# A nanobody against a Strongyloidea triacylglycerol lipase

The starting design is a 124-residue nanobody (VHH), modelled with its three binding loops (CDRs) and one framework face against a triacylglycerol lipase from Strongyloidea. All structures here are computed, and each outcome comes from comparing predicted interfaces, not from measurement.

The target, possibly a single domain of the enzyme: MLPSFALFSLLTFAGADFSPSFNAFLAGTYGKAFADRMARRDIGGHGSFGGGDHQEGFRTSCTTSRNIGARHHKHSRENGWKESEVYATTYGDGGKTPAPLVDMKCDYVKQVRWLIQAVAEFTKRRVDVIGYSMGSPVARKAILGGRCVDTGEALGPRLTALIDTFVSVAGANHGSFLCLVPFPGACNLINGLSCHSQFILNINKRQRYEGLHIYSIYSPQDDKVGHRNACGELTSSIAGSDQEFQVKMPK

The starting binder: QVQLQESGGGLVQAGGSLRLSCTVSGRTDGIILMGWFRQAAGKGREFVAAMFVSSGSTYHTDSVKGRFTISKDSAKNTMYLQMNSLKPEDTAVYYCAHLRLDYDGDGSKGTVNWGQGTQVTVSS

Here is the predicted structure of the unmutated complex.
């Protein structure tokens, strides 16, 4: 039997990977190429990690970030989330591309969407999804489905029924104050964090699709995505959420 | 009040060099990003180079990597763009910009300030 979630998370920090049982599930169900792609072994220590045996009374969480290694583990603990079964994946190149040049590509949305589906199937439960910063709008699009705004590729139907609780943490749900400056990647009008990009408009056109319970955690002192976006709107707000929590964030 | 002023533009032969300067007057606190953008005739304003103040990290658009270098002199409140190996396609009005983050009772709020622009013309 694999170690508990807490011990596994600490041990896998030194070498990113999913648990042996989840890797076996991925390979057995979807093939080795898919398992390798989900594990993001292509980016080494910034790759995917997590998983373990499902136990009664524990919640299963999926989380996503542009770079999920040590920073993601610290952030989860510093925000007081219970140590529970966690599955994490990196969309993109693990932080190699500078943030102002990163947009929300269809491949990133698909990576997160595949993780949600695979974890729900493996655990036989609805999952909790935690999105940090840009990972929040990416995860919201992954759940929403439909078509990718950049490529037109079909994603499929909503995954809402698979999600118990969606939590946005400092999420760039309405874009970012960085887009007061027209960076070509992060601030483009298709899939950037411009307040009215097609991506931002698409994810905010509908309400309540993110899960059974929807929360946003933010700080008015946020210096990464900002409290208000380039259009003066509250950056992290999710229309129709069950509650939005203001917290004091260390700088 | 914050004002940005570019200088150092002009006419130069292909292969030549120029150094653009951007000097800020007024408030200088809270600047998180400094950048250069350019606009050629009939085109939109495009990103050239940027520096994040706290990390010192710099970013350049691909067409200028290895030729242009962004830098700053904090004592003079001045940002520079060193442009080497200039090409006719670098001809444009060059703008500097500062992105500031302020904090008030409502929380963090971003503000951008743009310079007036300086013409760079590269003759073949």
């Amino acid at each position: 039997m694999l170690p508990s979630f807490a011990l596994f998370s600490l041990l896998t920090f030194a070498g990113a990977d999913f648990s042996p049982s989840f890797n076996a599930f991925l390979a057995g169900t979807y093939g080795k190429a898919f398992a390798d792609r989900m594990a993001r072994r292509d980016i080494g220590g910034h790759g995917s990690f997590g998983g373990g045996d499902h136990q009664e009374g524990f919640r299963t969480s999926c989380t996503t970030s542009r770079n999920i290694g040590a920073r993601h583990h610290k952030h989860s603990r510093e925000n007081g989330w219970k140590e529970s079964e966690v599955y994490a994946t990196t969309y993109g190149d693990g932080g190699k591309t500078p943030a102002p040049l990163v947009d929300m590509k269809c491949d990133y949305v698909k990576q997160v969407r595949w993780l949600i589906q695979a974890v729900a199937e493996f655990t036989k439960r609805r999952v909790d999804v935690i999105g940090y910063s840009m990972g929040s709008p990416v995860a919201r699009k992954a759940i929403l489905g439909g078509r990718c705004v950049d490529t037109g590729e079909a994603l499929g139907p909503r995954l809402t029924a698979l999600i118990d609780t969606f939590v946005s943490v400092a999420g760039a749900n309405h874009g970012s104050f960085l887009c007061l400056v027209p960076f070509p990647g992060a601030c483009n009008l298709i899939n950037g964090l411009s307040c009215h990009s097609q991506f931002i408009l698409n994810i905010n056109k509908r309400q309540r699709y993110e899960g059974l319970h929807i929360y946003s955690i933010y700080s008015p002192q946020d210096d990464k995505v900002g409290h208000r976006n380039a259009c003066g709107e509250l950056t992290s707000s999710i229309a129709g959420s069950d509650q939005e929590f203001q917290v004091k964030m260390p700088k | 009040q914050v004002q940005l002023q570019e200088s150092g533009g002009g006419l130069v032969q292909a292969g030549g060099s120029l150094r653009l300067s951007c000097t800020v007057s007024g408030r200088t606190d809270g600047i998180i990003l400094m950048g250069w953008f350019r606009q050629a005739a009939g085109k939109g304003r495009e990103f050239v180079a940027a520096m994040f103040v706290s990390s010192g990290s710099t970013y350049h658009t691909d067409s200028v990597k290895g030729r242009f270098t962004i830098s700053k002199d904090s004592a003079k409140n001045t940002m520079y763009l060193q442009m080497n190996s200039l090409k006719p396609e670098d001809t444009a009005v060059y703008y500097c910009a500062h992105l500031r983050l302020d904090y008030d009772g409502d929380g963090s709020k971003g503000t951008v300030n743009w310079g007036q622009g300086t013409q760079v013309t590269v003759s073949s």

Numbering is sequential along each chain and follows no antibody scheme. The site centres on a hydrophobic stretch of the target, from Phe177 to Pro184. Binder residues Ile32, Leu99, Leu101 and Val112 gather around its helical beginning, while Leu33, Phe37, Phe47 and Trp114 cover the loop that follows. On one flank, CDR2 meets target Pro98 and Pro100. On the other, CDR3 follows a more polar target loop, from Pro220 to Asn229, where binder Ser108 makes hydrogen bonds and binder Asp106 forms a salt bridge with target Arg228.

## The CDR2 flank

Round 1 makes the swap Tyr59→Arg in CDR2, where the tyrosine rests against target Pro98. The result is a large predicted loss, so the starting design remains the current lead. Arginine still touches Pro98 and also reaches the target's Leu101, so the contacts alone do not explain the drop. Possibly an aromatic ring suits the proline surface better than a flexible, charged chain does.

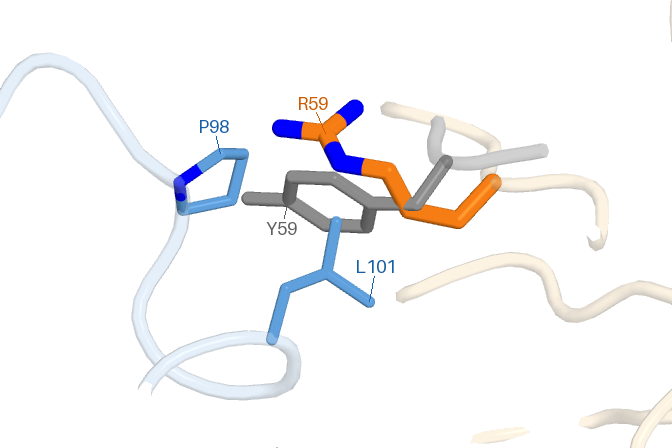
Tyr59→Arg beside target Pro98 and Leu101, with the old side chain in gray, the new one in orange and target residues in blue. Only one of the repeated predictions is pictured each time, with dashes for its possible hydrogen bonds; the text counts only contacts that most of the models share.

## CDR3 between the hydrophobic stretch and the polar loop

Round 2 tries Leu99→Phe in CDR3. The leucine nestles among target Phe177, Leu178, Leu180 and Val181. In silico, the variant underperforms the current lead by a wide margin. It cannot be placed reliably on the target, so its contacts are unknown, but a rigid ring may be too bulky for this niche.

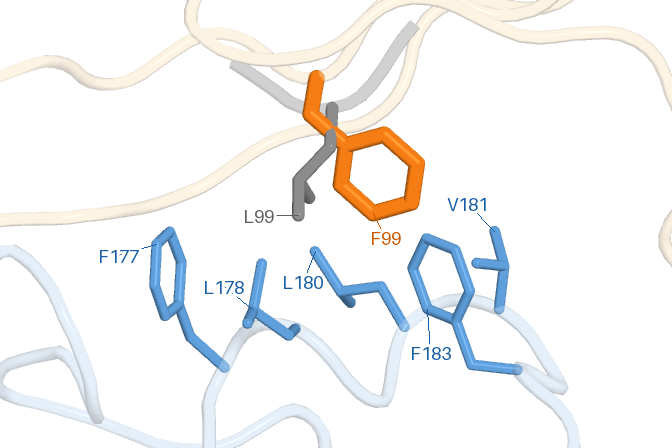
Leu99→Phe among target Phe177, Leu178, Leu180, Val181 and Phe183.

Binder Gly107 only grazes target Pro220 and His227, and round 3 tests Gly107→Ile. A large predicted loss follows, with no dependable binding geometry. Glycine needs little room and allows backbone angles that a β-branched residue resists, and either property could matter at this point in CDR3.

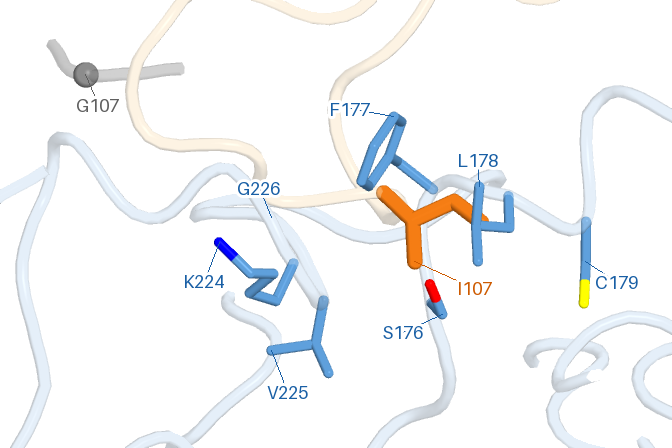
Gly107→Ile laid onto the earlier design's pose, near target Phe177, Leu178, Lys224 and Gly226.

Round 4 adds just a methyl group to the same lightly touching residue, with Gly107→Ala. This too underperforms the current lead in silico, though less severely. Alanine meets target Phe177, Leu180 and Asn229 and forms a main-chain hydrogen bond with Arg228, but the binder shifts its position.

Binder Phe52 leaves target Pro100 for Leu178 and Lys224, and binder Asp104 gains a backbone hydrogen bond to target His227. Meanwhile binder Ile32 and Leu101 lose touch with target Phe177 and Asp223, respectively. Both swaps at 107 suggest that the original fit depends on glycine, and that new contacts need not repay a rearrangement.

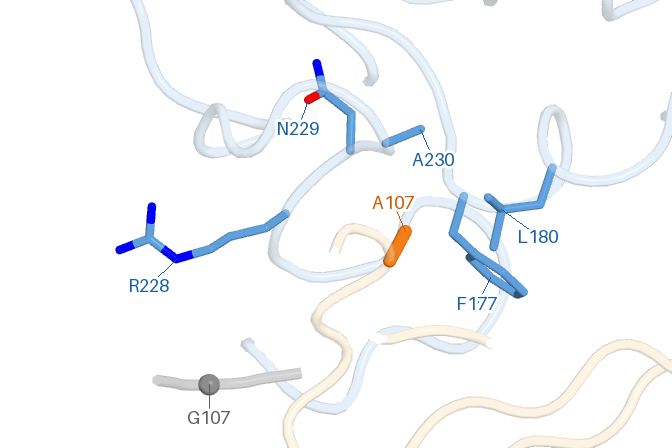
Gly107→Ala with the old binder laid onto the new pose, near target Phe177, Leu180, Arg228 and Asn229.

With Leu99→Met, round 5 returns to the leucine lodged among target Phe177, Leu178, Leu180 and Val181. The predicted loss is large, and the binder's placement is uncertain. Methionine is hydrophobic and close to leucine in size, so bulk alone cannot account for both results here. The niche probably favors leucine's compact, branched shape.

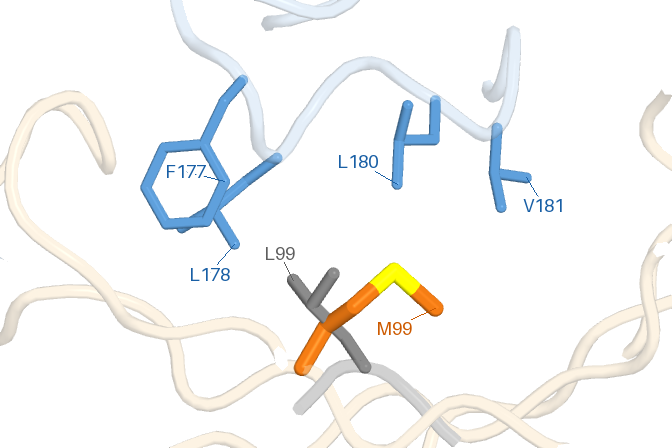
Leu99→Met among target Phe177, Leu178, Leu180 and Val181.

In round 6, Tyr103→Gly removes a CDR3 side chain that lies against target Gln221. The variant falls far behind the current lead in silico. Glycine keeps no consistent contact with the target, and the likely cost is lost packing together with a floppier loop.

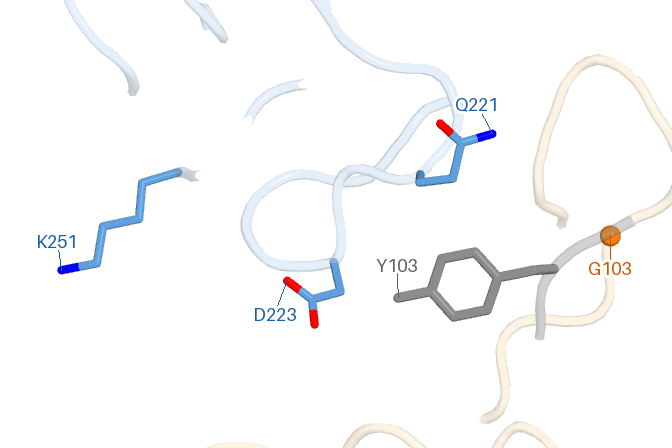
Tyr103→Gly near target Gln221, Asp223 and Lys251.

The binder's Leu101 spans both regions, touching target Phe177 and Asp223. Round 7 enlarges it with Leu101→Trp. This brings a large predicted loss, and no trustworthy arrangement of the complex emerges. The indole ring may not fit between the hydrophobic stretch and the polar loop.

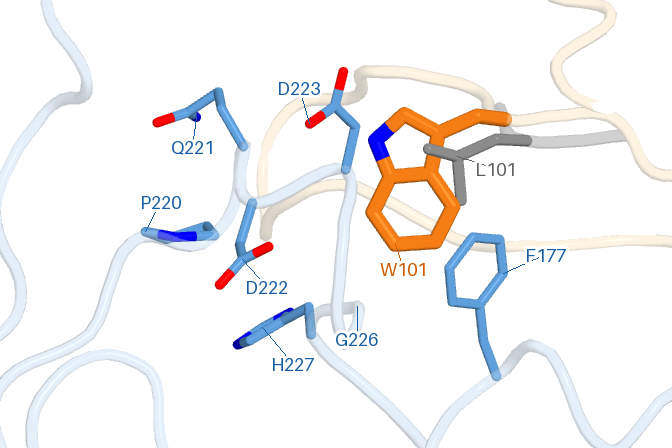
Binder Leu101→Trp with target Phe177, Pro220 to Asp223, and His227.

Round 8 makes Thr111→Tyr, at a CDR3 residue that just brushes target Leu180. The swap heavily underperforms in silico and leaves the binding position unresolved. So faint an original contact explains little, though threonine might support the loop's shape, or tyrosine might crowd its neighbours.

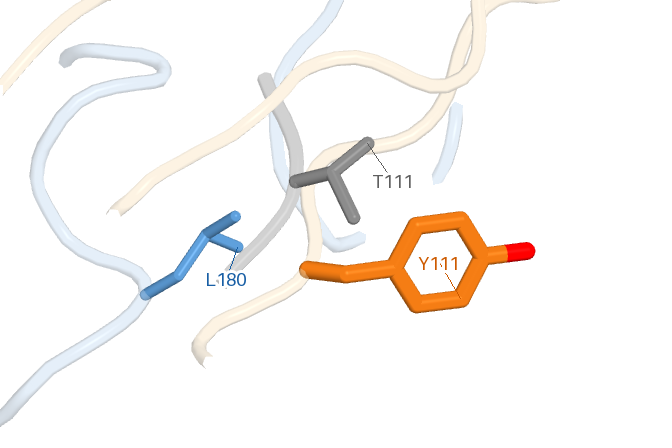
Thr111→Tyr beside target Leu180.

Next door, binder Gly110 sits at the fringe of target Phe177 and Leu180, and round 9 tries Gly110→Met. The outcome is a large predicted loss, and the starting design is still the current lead. No reliable complex shows where methionine goes. A long, flexible side chain may be hard to accommodate here, even with hydrophobic partners nearby.

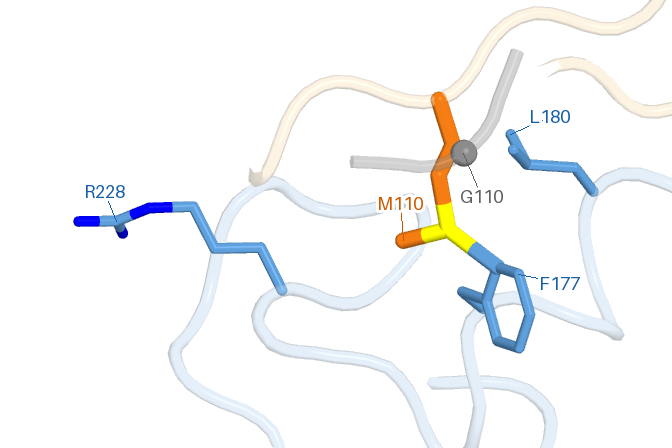
Gly110→Met near target Phe177, Leu180 and Arg228.

## CDR1 at target Phe183

Round 10 introduces Leu33→Gly in CDR1, where the leucine leans on target Phe183. The variant underperforms sharply in silico, and its placement cannot be trusted. Removing the side chain plausibly uncovers part of the target's aromatic ring and loosens CDR1.

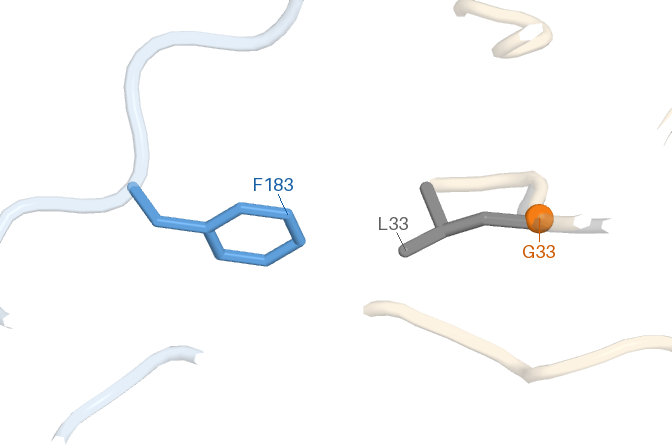
Leu33→Gly laid onto the earlier design's pose, beside target Phe183.

## The backbone of the polar loop

The swap in round 11 is Ser108→Ile. This CDR3 serine hydrogen-bonds to the backbone of target Pro220, Asp222 and His227, and its own main chain also bonds with that of Pro220. There is a clear predicted loss. Isoleucine keeps the main-chain bond and lies against target Gln221, but the other hydrogen bonds disappear. Nonpolar contact seems a poor substitute for a small hydroxyl that satisfies backbone groups.

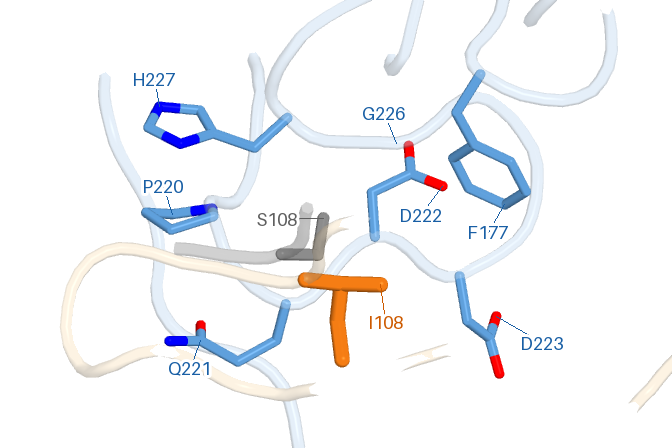
Ser108→Ile with target Pro220, Gln221, Asp222 and His227.

## CDR1 and CDR3 around target Phe177

Round 12 shortens a CDR1 side chain by one carbon with Ile32→Val, where the isoleucine touches target Phe177. The variant outperforms the starting design in silico and becomes the current lead. Valine touches the same ring, so the contacts offer no clear explanation. Perhaps the smaller side chain keeps the β-branched, hydrophobic character with less crowding.

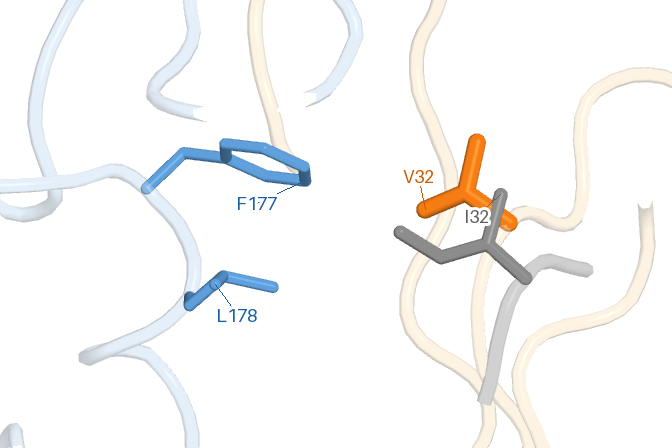
Ile32→Val beside target Phe177 and Leu178.

With Val32 in place, round 13 tests Gly110→Pro at the CDR3 glycine that skims target Phe177 and Leu180. The result is a predicted gain, and proline joins Val32 in the current lead. Its ring settles against target Phe177, Leu180 and Arg228, while contact with target Val181 shifts away from binder Val112 toward Leu99. Proline probably supplies compact nonpolar surface while stiffening the loop, a combination that methionine lacks.

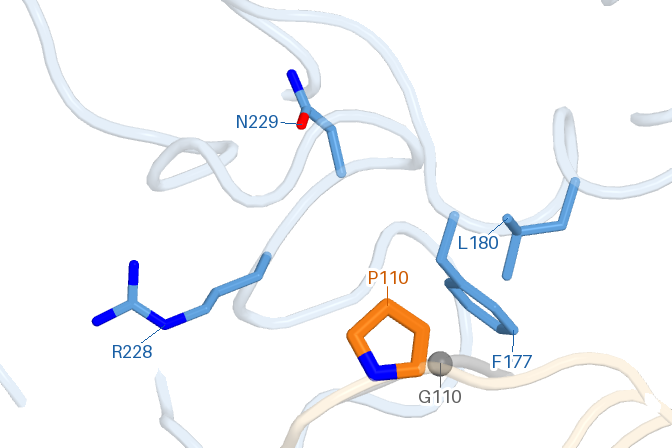
Gly110→Pro among target Phe177, Leu180, Arg228 and Asn229.

Round 14 makes Pro110→Gln, replacing the ring that meets target Phe177, Leu180 and Arg228. Against the current lead, the predicted loss is large, so proline stays. Glutamine retains contact with Phe177 and Arg228 and adds hydrogen bonds to the backbone of target His227 and Arg228, but it gives up Leu180. Those bonds apparently do not make up for the lost packing and rigidity, which agrees with the result for the similarly flexible methionine.

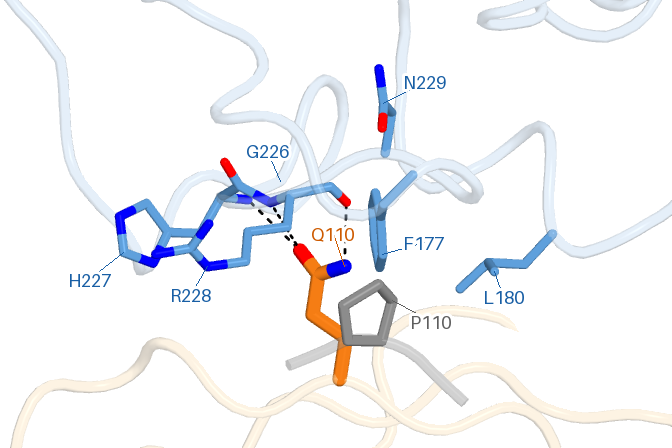
Pro110→Gln with target Phe177, Leu180, His227 and Arg228.

## The interface as a whole

The best design overall carries Ile32→Val and Gly110→Pro. It far outperforms the starting design in silico, and its interface is predicted with confidence.

Its sequence: QVQLQESGGGLVQAGGSLRLSCTVSGRTDGIVLMGWFRQAAGKGREFVAAMFVSSGSTYHTDSVKGRFTISKDSAKNTMYLQMNSLKPEDTAVYYCAHLRLDYDGDGSKPTVNWGQGTQVTVSS

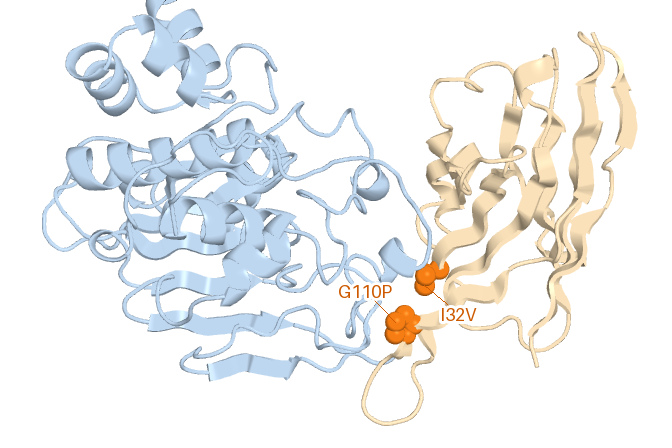
The final complex, with the target in pale blue, the binder in pale orange and the side chains of binder Val32 and Pro110 as orange spheres.

The predictions favor a closely fitted nonpolar cover over the target's hydrophobic stretch. Around target Phe177, that means a small branched valine at binder position 32, leucines at 99 and 101, and a compact, rigid proline at 110. Binder Leu33 covers target Phe183, while the framework aromatics Phe37, Phe47 and Trp114 line target Val181 to Pro184, although no swap tests those aromatics.

On the flanks, the predictions favor tyrosines at binder positions 59 and 103, against target Pro98 and Gln221, and a serine at 108 to bond with the polar loop's backbone. The starting salt bridge from binder Asp106 is not among the final contacts, so it may be dispensable.

The changes to avoid, on this computed evidence, are adding a side chain at binder position 107, placing large aromatics at 99, 101 or 111, putting long flexible chains at 59, 99 or 110, trading the hydroxyl at 108 for nonpolar bulk, and stripping 33 or 103 down to glycine.